Client: The target is a DUF2383 domain-containing protein from Bacillota, and the sequence may be one domain of it. Target sequence: MNENEEILEYIYQTSNMGMQSTKDLINSLKGKDNKIKKLVEEIEKNYEKYAKETEKLLNRQELKAKPIGMMAKAMSKMSINKEMISDNSDANIADMLIQGLTMGNLELSKHIDNYEKTADKKIINLAKNLKKFGEEYIEKLKNYL
The binder is a minibinder of 87 residues. Starting design: MDDKKLAFAVAKVEAEELEREIEEAKKSGDPKKLKELQIQLYSLMDYLTKYFSSSDDEDDDEAFDEIFEALFELAKKAKNIKKKILK

Modelled complex:
């Protein structure tokens, strides 16, 4: 797998996992008066955007997007755990999302560092933009801790 | 000292102080302080992601990952203590 494939597959899988996790969270908050709902919806839409953009880039490079379930190891580090099932407070939701975004940003930093000199600039910039999205929403989520 | 090594040294000193502050806030039953400590721990982790770079020494990269994991555990500890106080 070349450098472009490795970064694109990571962005695609982490974006799809983030999108699915936040969709599940939004569904669990239906009928509840959580103040964090709008912020979770914004995070979900951002993950959807990155997943779609990355899928287009994978298709243009004649690469096949892998199924979401292949990110099991990353899920254990970004997981919404059983605590989310039992605790839907804004503070717990914020903490779990910050954990996921922070681990995602660490992995993005490693991919950017490893491949910045050899991967396509457009793909590196996509990774950097995903990291900036993570940084922005971590700051917003801190208000709900 | 390069930027990565400085960031690691700062993070290690800050983590030790934050751990002491978590124990103090636990004893005083102060959930507002524990929220502030969660925020500081996550800010420190975000700071570290700005300075990550591979080094010639794999032990330095492993040490970087270990400090990151330690910071996560401290943030989880602060959250759990805060939840106990608020119950």
């Amino acid at each position: 797998m070349n450098e472009n494939e490795e970064i694109l597959e990571y962005i695609y899988q982490t974006s799809n996992m983030g999108m699915q996790s936040t969709k599940d969270l939004i569904n669990s908050l239906k009928g509840k008066d959580n103040k964090i709902k709008k912020l979770v919806e914004e995070i979900e839409k951002n993950y959807e955007k990155y997943a779609k953009e990355t899928e287009k880039l994978l298709n243009r490079q004649e690469l096949k997007a892998k199924p979401i379930g292949m990110m099991a190891k990353a899920m254990s580090k970004m997981s919404i755990n059983k605590e989310m099932i039992s605790d839907n407070s804004d503070a717990n939701i914020a903490d779990m999302l910050i954990q996921g975004l922070t681990m995602g940003n660490l992995e993005l930093s490693k991919h950017i560092d490893n491949y910045e000199k050899t991967a396509d600039k457009k793909i590196i910039n996509l990774a950097k933009n995903l990291k900036k999205f993570g940084e922005e929403y971590i700051e917003k989520l801190k208000n709900y801790l | 000292m390069d930027d990565k090594k400085l960031a690691f040294a700062v993070a290690k000193v800050e983590a030790e102080e934050l751990e002491r502050e978590i124990e103090e806030a636990k004893k005083s039953g102060d959930p507002k302080k524990l929220k502030e400590l969660q925020i500081q721990l996550y800010s420190l982790m975000d700071y570290l992601t700005k300075y990550f770079s591979s080094s010639d020494d794999e032990d330095d990269d492993e040490a970087f990952d270990e400090i990151f994991e330690a910071l996560f555990e401290l943030a989880k500890k602060a959250k759990n203590i805060k939840k106990k106080i608020l119950k």
How does this design sit on the target?

Consultant: Helices 2 and 3 of the binder, with the loop between them, lie against a largely helical surface of the target. On helix 2, the binder's Gln38 and Tyr42 both hydrogen-bond to the target's Asp95. Gln38 also touches target Leu145, and Tyr42 covers Ile98 and Gln99. Further along, binder Asp46 sits uncomfortably near target Glu135 and Glu139, while Thr49 rests on Leu106. In the loop, binder Phe52 lies against Ser109, Lys110 and Asp113, and Ser54 hydrogen-bonds to Asp113 and Asn114. On helix 3, binder Asp65 forms a salt bridge with target Lys110, Phe72 lies over Gln99, Thr102 and Met103, and Lys79 and Lys83 pair with the acidic residues Glu83, Asp87 and Asp95. Both the structures and the binding outcomes discussed here come from a predictive computer model, not from laboratory measurement.

Client: The first variant changes tyrosine 42 to threonine on helix 2 and serine 53 to phenylalanine in the loop. How does it compare with the starting design as the reference?

Consultant: It is a far poorer predicted binder, so the reference stays. Thr42 loses the hydrogen bond to target Asp95 and the contacts with Gln99 and Leu145, keeping Ile98 and gaining Lys142. Phe53 only grazes Ser109, Asp113 and Lys131. A likely reason is that threonine is too small to replace the tyrosine ring, though the two substitutions are not separated.

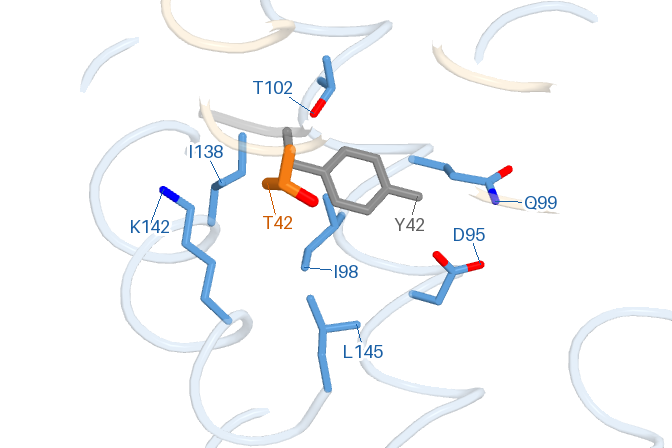
Tyrosine 42 to threonine, with the old side chain in gray, the new one in orange and target residues, including Asp95, Ile98, Gln99 and Leu145, in blue. Here and below, any dashes link polar atoms that lie close in one sampled model; the text counts only contacts that most of the models share.

Client: Next, on helix 3, lysine 79 to valine and lysine 83 to asparagine. Can the interface spare those two charges?

Consultant: This variant is predicted to bind worse, and the reference is kept. In the reference, Lys79 has salt bridges with target Glu83 and Asp95, and Lys83 has them with Glu83 and Asp87. Val79 merely rests on Ala91 and Asp95, and Asn83 offers a hydrogen bond to Asn92. The pose also shifts, and the binder's Asp61 now pairs with target Lys110. The loss of positive charge facing an acidic patch probably matters, but the pair is tested only together.

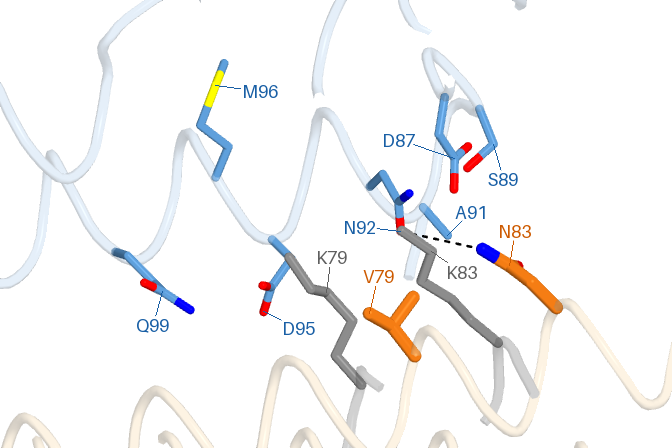
Lysine 79 to valine and lysine 83 to asparagine, near target Asp87, Ala91, Asn92 and Asp95.

Client: What about glutamine 38 to tryptophan on helix 2, a much larger side chain that is still able to hydrogen-bond?

Consultant: Predicted affinity is lower, and the starting design remains the reference. Trp38 keeps the hydrogen bond to target Asp95 and the contact with Leu145, and it adds contact with Asp95. Elsewhere, though, binder Tyr42 no longer rests on Asp95, and Ser54 loses its side-chain hydrogen bond to Asp113. The bulk of tryptophan may be crowding its neighbors, so that its own extra contact does not pay.

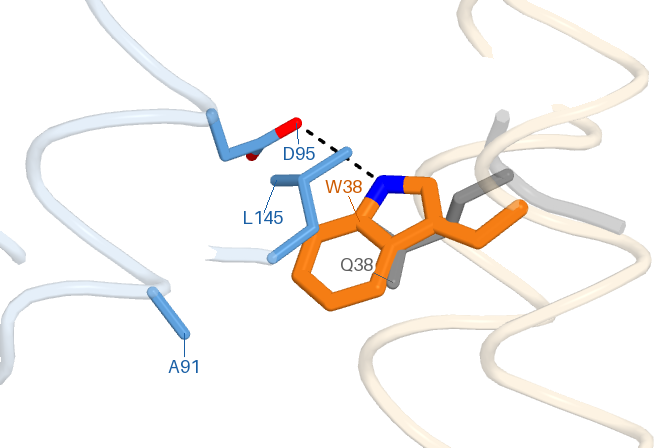
Glutamine 38 to tryptophan, beside target Ala91, Asp95 and Leu145.

Client: Now a substitution on helix 1: valine 13 to alanine.

Consultant: It is predicted to be neutral, so the reference does not change. Neither the valine nor the alanine has a steady contact with the target, which probably explains why trimming the side chain makes so little difference.

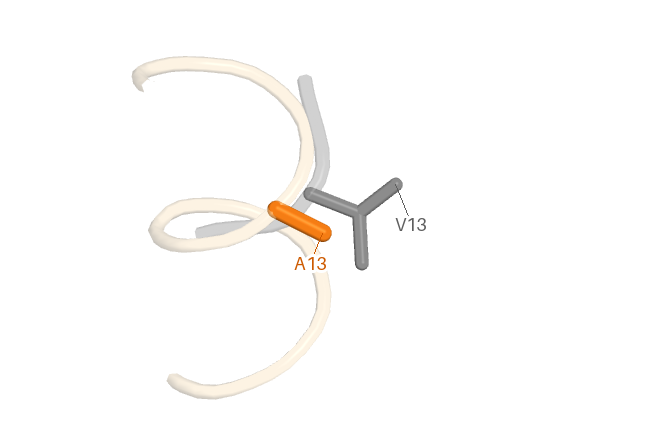
Valine 13 to alanine, with no target residue close enough to be drawn.

Client: The next variant has glutamine 38 to tyrosine on helix 2 and phenylalanine 72 to isoleucine on helix 3. Both replacements are still sizeable.

Consultant: The pair is strongly deleterious in the prediction, and the reference stays. The model does not settle on a reliable placement for this variant, so its new contacts cannot be read. What is at stake is clear from the reference: Gln38 bonds to target Asp95, and Phe72 covers Gln99, Thr102 and Met103. Which substitution does the damage is unknown.

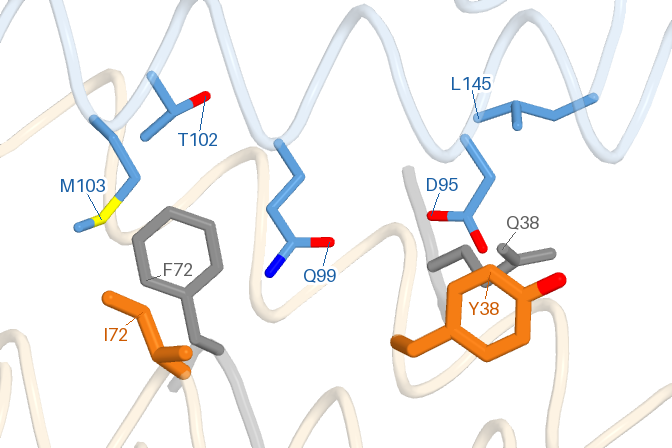
Glutamine 38 to tyrosine and phenylalanine 72 to isoleucine, with target Asp95, Gln99, Thr102, Met103 and Leu145.

Client: Then glutamine 38 to isoleucine, together with aspartate 65 to methionine on helix 3. Does more greasy surface help?

Consultant: No, this is a much poorer predicted binder, and the reference is unchanged. Ile38 still touches target Leu145 but gives up the hydrogen bond to Asp95. Met65 gives up the salt bridge with target Lys110 and lies against Met70 and Met103 instead. The pose shifts, and although binder Asp61 takes over the pairing with Lys110, Tyr42 loses its contact with Asp95 and Met45 its contact with Thr102. A fair inference is that greasy side chains cannot replace these polar links, with the blame undivided between the two.

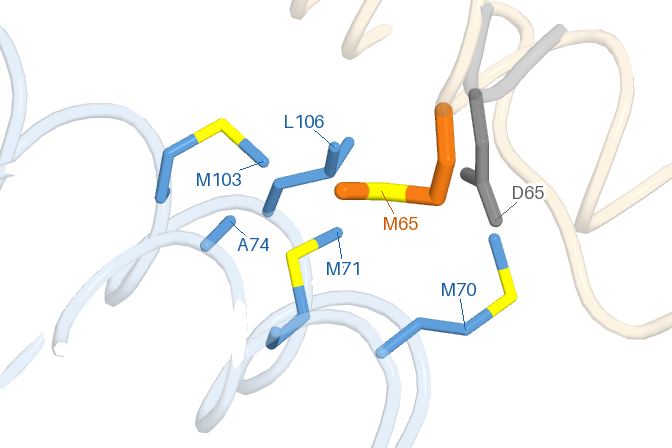
Aspartate 65 to methionine, near target Met70, Met103 and Leu106, with the old binder laid onto the new pose.

Client: Position 72 again, this time alone: phenylalanine 72 to methionine.

Consultant: This substitution is predicted to be beneficial, and the variant becomes the new reference. Met72 touches the same target residues as the phenylalanine did, namely Gln99, Thr102 and Met103, and binder Lys76 now also rests on Gln99. The contacts hardly differ, so they explain little. Possibly the flexible methionine chain settles more easily than a rigid ring.

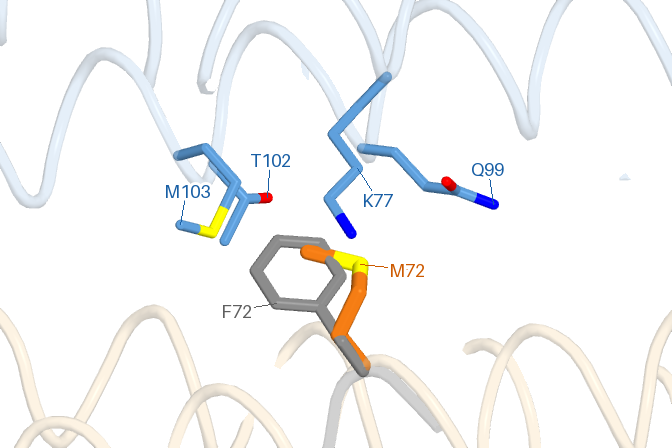
Phenylalanine 72 to methionine, against target Gln99, Thr102 and Met103.

Client: With Met72 in place, consider phenylalanine 52 to tyrosine in the loop and lysine 76 to proline on helix 3.

Consultant: Predicted affinity is far lower, and the Met72 design remains the reference. Tyr52 keeps all of the phenylalanine's contacts, with target Ser109, Lys110 and Asp113. Pro76 loses the contact with Gln99, and binder Met72 lets go of Thr102. Proline tends to break helices, which makes it the likelier culprit, but the variant does not isolate it.

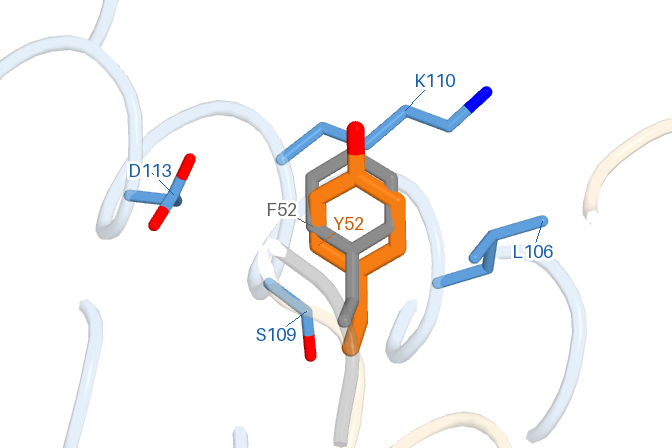
Phenylalanine 52 to tyrosine, facing target Ser109, Lys110 and Asp113.

Client: Next come lysine 50 to aspartate on helix 2, which reverses a charge, and glutamate 69 to serine on helix 3.

Consultant: Together they are predicted to be neutral, so neither is carried forward. In the reference, both side chains make only slight contact, Lys50 with target Glu135 and Glu69 with Lys77. Asp50 gains a salt bridge with target Lys131 but also sits near the like-charged Glu135. That attraction and repulsion may roughly cancel. Ser69 has no steady contact.

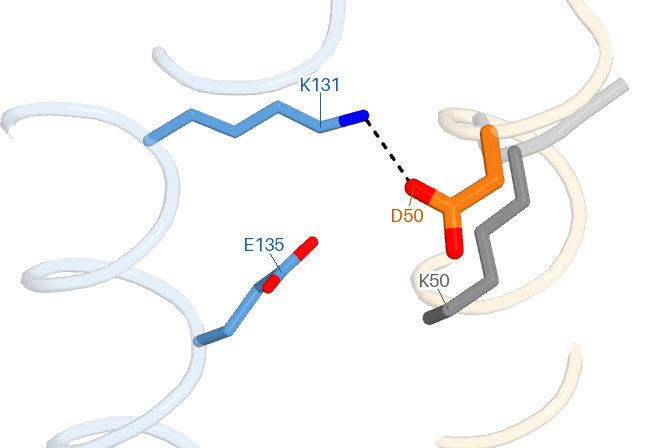
Lysine 50 to aspartate, between target Lys131 and Glu135.

Client: Tyrosine 42 to phenylalanine removes just a hydroxyl. It comes with lysine 79 to tyrosine. What happens?

Consultant: The variant is predicted to bind much worse, and the reference holds. Phe42 still covers target Ile98, Gln99 and Leu145 but loses the hydrogen bond to Asp95 and its contact there. Tyr79 touches Ala91, Asn92 and Asp95 and hydrogen-bonds to Asp87, yet the salt bridges to Glu83 and Asp95 are gone. Both changes weaken the polar hold on Asp95, a plausible cause that cannot be assigned to either one.

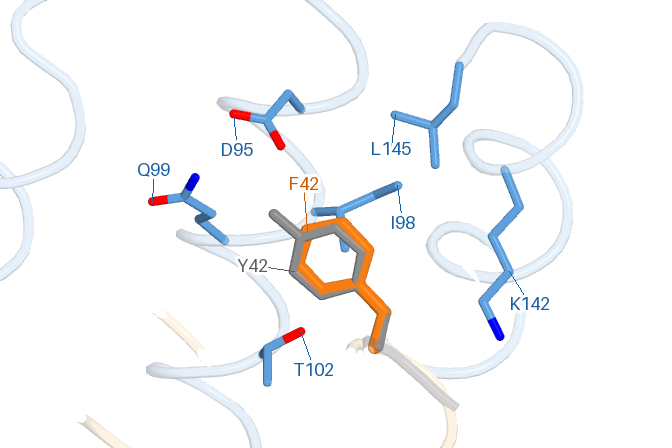
Tyrosine 42 to phenylalanine, near target Asp95, Ile98, Gln99 and Leu145.

Client: Two more on helix 2: aspartate 46 to glutamate and threonine 49 to isoleucine.

Consultant: This pair is a better predicted binder, and with Met72 retained it becomes the new reference. Glu46 forms a salt bridge with target Lys142 that the shorter aspartate lacks, and it is no longer close to Glu135, though Glu139 is still near. Ile49 keeps the contact with Leu106 and adds Asn105. The extra reach at 46 and the greasier surface at 49 both look favorable, but their shares are unknown.

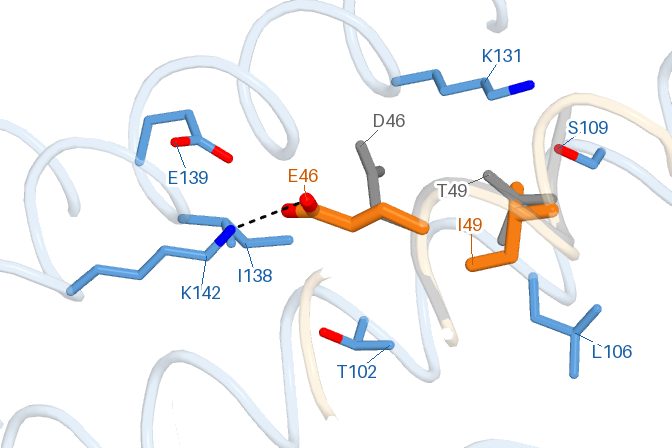
Aspartate 46 to glutamate and threonine 49 to isoleucine, near target Leu106, Glu139 and Lys142.

Client: On this new reference, try glutamine 38 to tryptophan with lysine 76 to glutamine.

Consultant: It is a far poorer predicted binder, and the reference stays. Trp38 again bonds to target Asp95 and touches Leu145, while Gln76 only brushes Asp95 and Gln99. Around them, binder Tyr42 loses its contact with Asp95, Met72 its contact with Thr102, and Lys79 its salt bridge with Glu83. Crowding by tryptophan is a possible reason, but this variant alone cannot separate it from the change at 76.

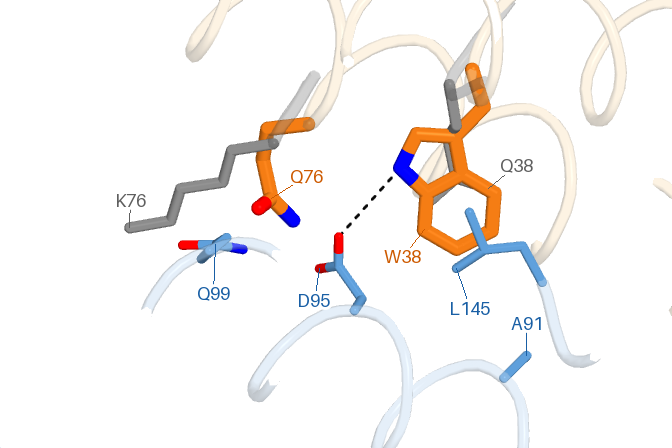
Glutamine 38 to tryptophan and lysine 76 to glutamine, near target Asp95, Gln99 and Leu145.

Client: In the loop, serine 54 to phenylalanine, on its own.

Consultant: The prediction is neutral, and the reference keeps its serine. Ser54 has hydrogen bonds to target Asp113, through its backbone, and to Asn114. Phe54 loses both and just skims Asp113. These bonds therefore seem to add little, though the contacts do not show what offsets their loss.

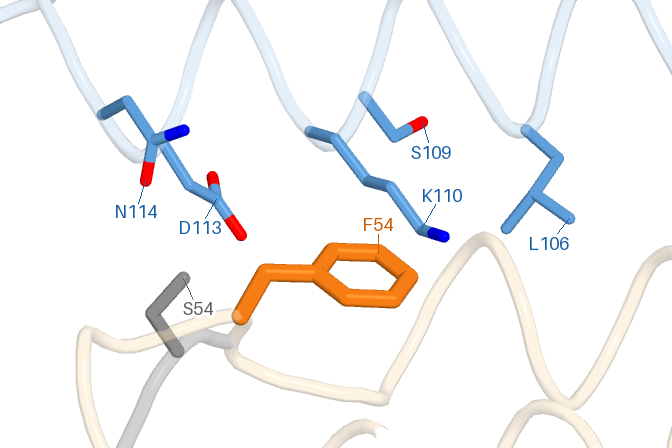
Serine 54 to phenylalanine, near target Asp113 and Asn114.

Client: Now aspartate 2 to serine near the start of the chain, with lysine 76 to glutamine.

Consultant: This one is also predicted to be neutral, so the reference is unchanged. Residue 2 has no steady contact with the target in either form. Gln76 gains a hydrogen bond to target Gln99 and rests against it, where Lys76 has no steady contact. One more polar contact evidently brings no visible gain here.

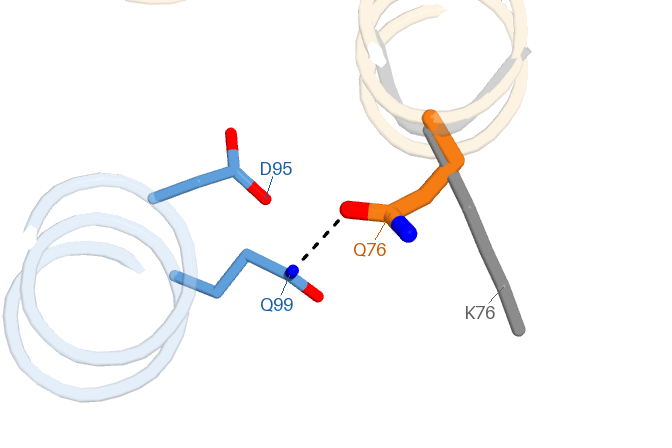
Lysine 76 to glutamine, beside target Asp95 and Gln99.

Client: And glutamine 38 to tryptophan alone, on the current reference?

Consultant: Predicted affinity is much lower, and the reference stands. Trp38 keeps its hydrogen bond to target Asp95 and its contact with Leu145, yet the same three losses appear as when it was paired with Gln76: Tyr42 from Asp95, Met72 from Thr102, and Lys79 from Glu83. Tryptophan is thus sufficient for a large predicted loss, probably because of its size.

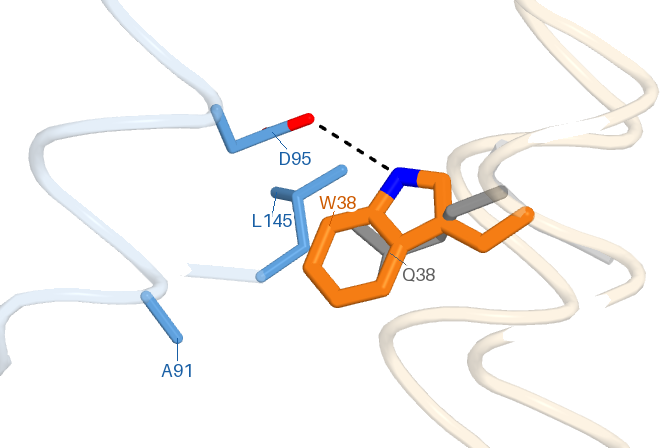
Glutamine 38 to tryptophan on the current reference, near target Ala91, Asp95 and Leu145.

Client: Does glutamine 38 to tryptophan fare differently alongside serine 54 to phenylalanine?

Consultant: The combination is still predicted to be deleterious, and the reference is kept. Here Trp38 touches target Asp95 and Leu145 but has no hydrogen bond to Asp95. Phe54 retains a backbone hydrogen bond to Asp113. Binder Tyr42 moves off Asp95 and onto Leu145, Met45 loses Thr102, and Ile49 loses Asn105. Since Phe54 alone is neutral, the tryptophan is the likelier source of the loss.

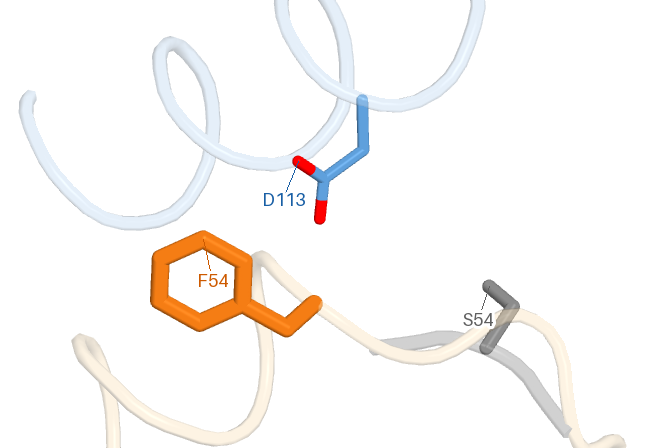
Serine 54 to phenylalanine, near target Asp113, with the old binder laid onto the new pose.

Client: Which design is the best overall, then?

Consultant: It is the reference carrying phenylalanine 72 to methionine, aspartate 46 to glutamate and threonine 49 to isoleucine. It is a far better predicted binder than the starting design, and its modelled interface is confident. Whether it binds in reality is unknown. Final design: MDDKKLAFAVAKVEAEELEREIEEAKKSGDPKKLKELQIQLYSLMEYLIKYFSSSDDEDDDEAFDEIFEALMELAKKAKNIKKKILK

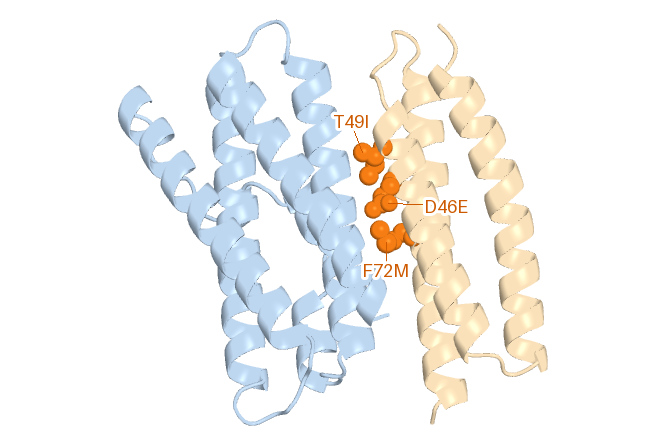
The whole final complex, with the target in pale blue, the binder in pale orange and the side chains that differ from the start, at 46, 49 and 72, as orange spheres.

Client: What does this target want from a binder?

Consultant: The predictions favor a polar hold on target Asp95, flanked by snug greasy contacts. At binder position 38, they favor glutamine, which is compact and can hydrogen-bond. Tryptophan is poorer every time, even alone, while tyrosine and isoleucine fail only in combinations. At 42, tyrosine offers both a ring and a hydrogen bond. Threonine and phenylalanine there each accompany large losses, always with a second substitution.

At 79 and 83, lysines suit the acidic Glu83, Asp87 and Asp95 of the target, and variants without Lys79 do worse, though never with that change isolated. Aspartate 65 suits target Lys110, with the same caution.

For the greasy contacts, methionine at 72 is favored over phenylalanine by a direct comparison; isoleucine there is unresolved. Glutamate 46, reaching Lys142, and isoleucine 49, against Asn105 and Leu106, are favored as a pair. Phenylalanine 52 covers Ser109, Lys110 and Asp113, but its own importance is not isolated.

What to avoid is bulk at 38, loss of the charges facing opposite charges on the target, and probably proline at 76. Positions 13 and 54 tolerate the single changes tried, and glutamine at 76 is tolerated alongside serine at 2, so the predictions favor spending design effort elsewhere.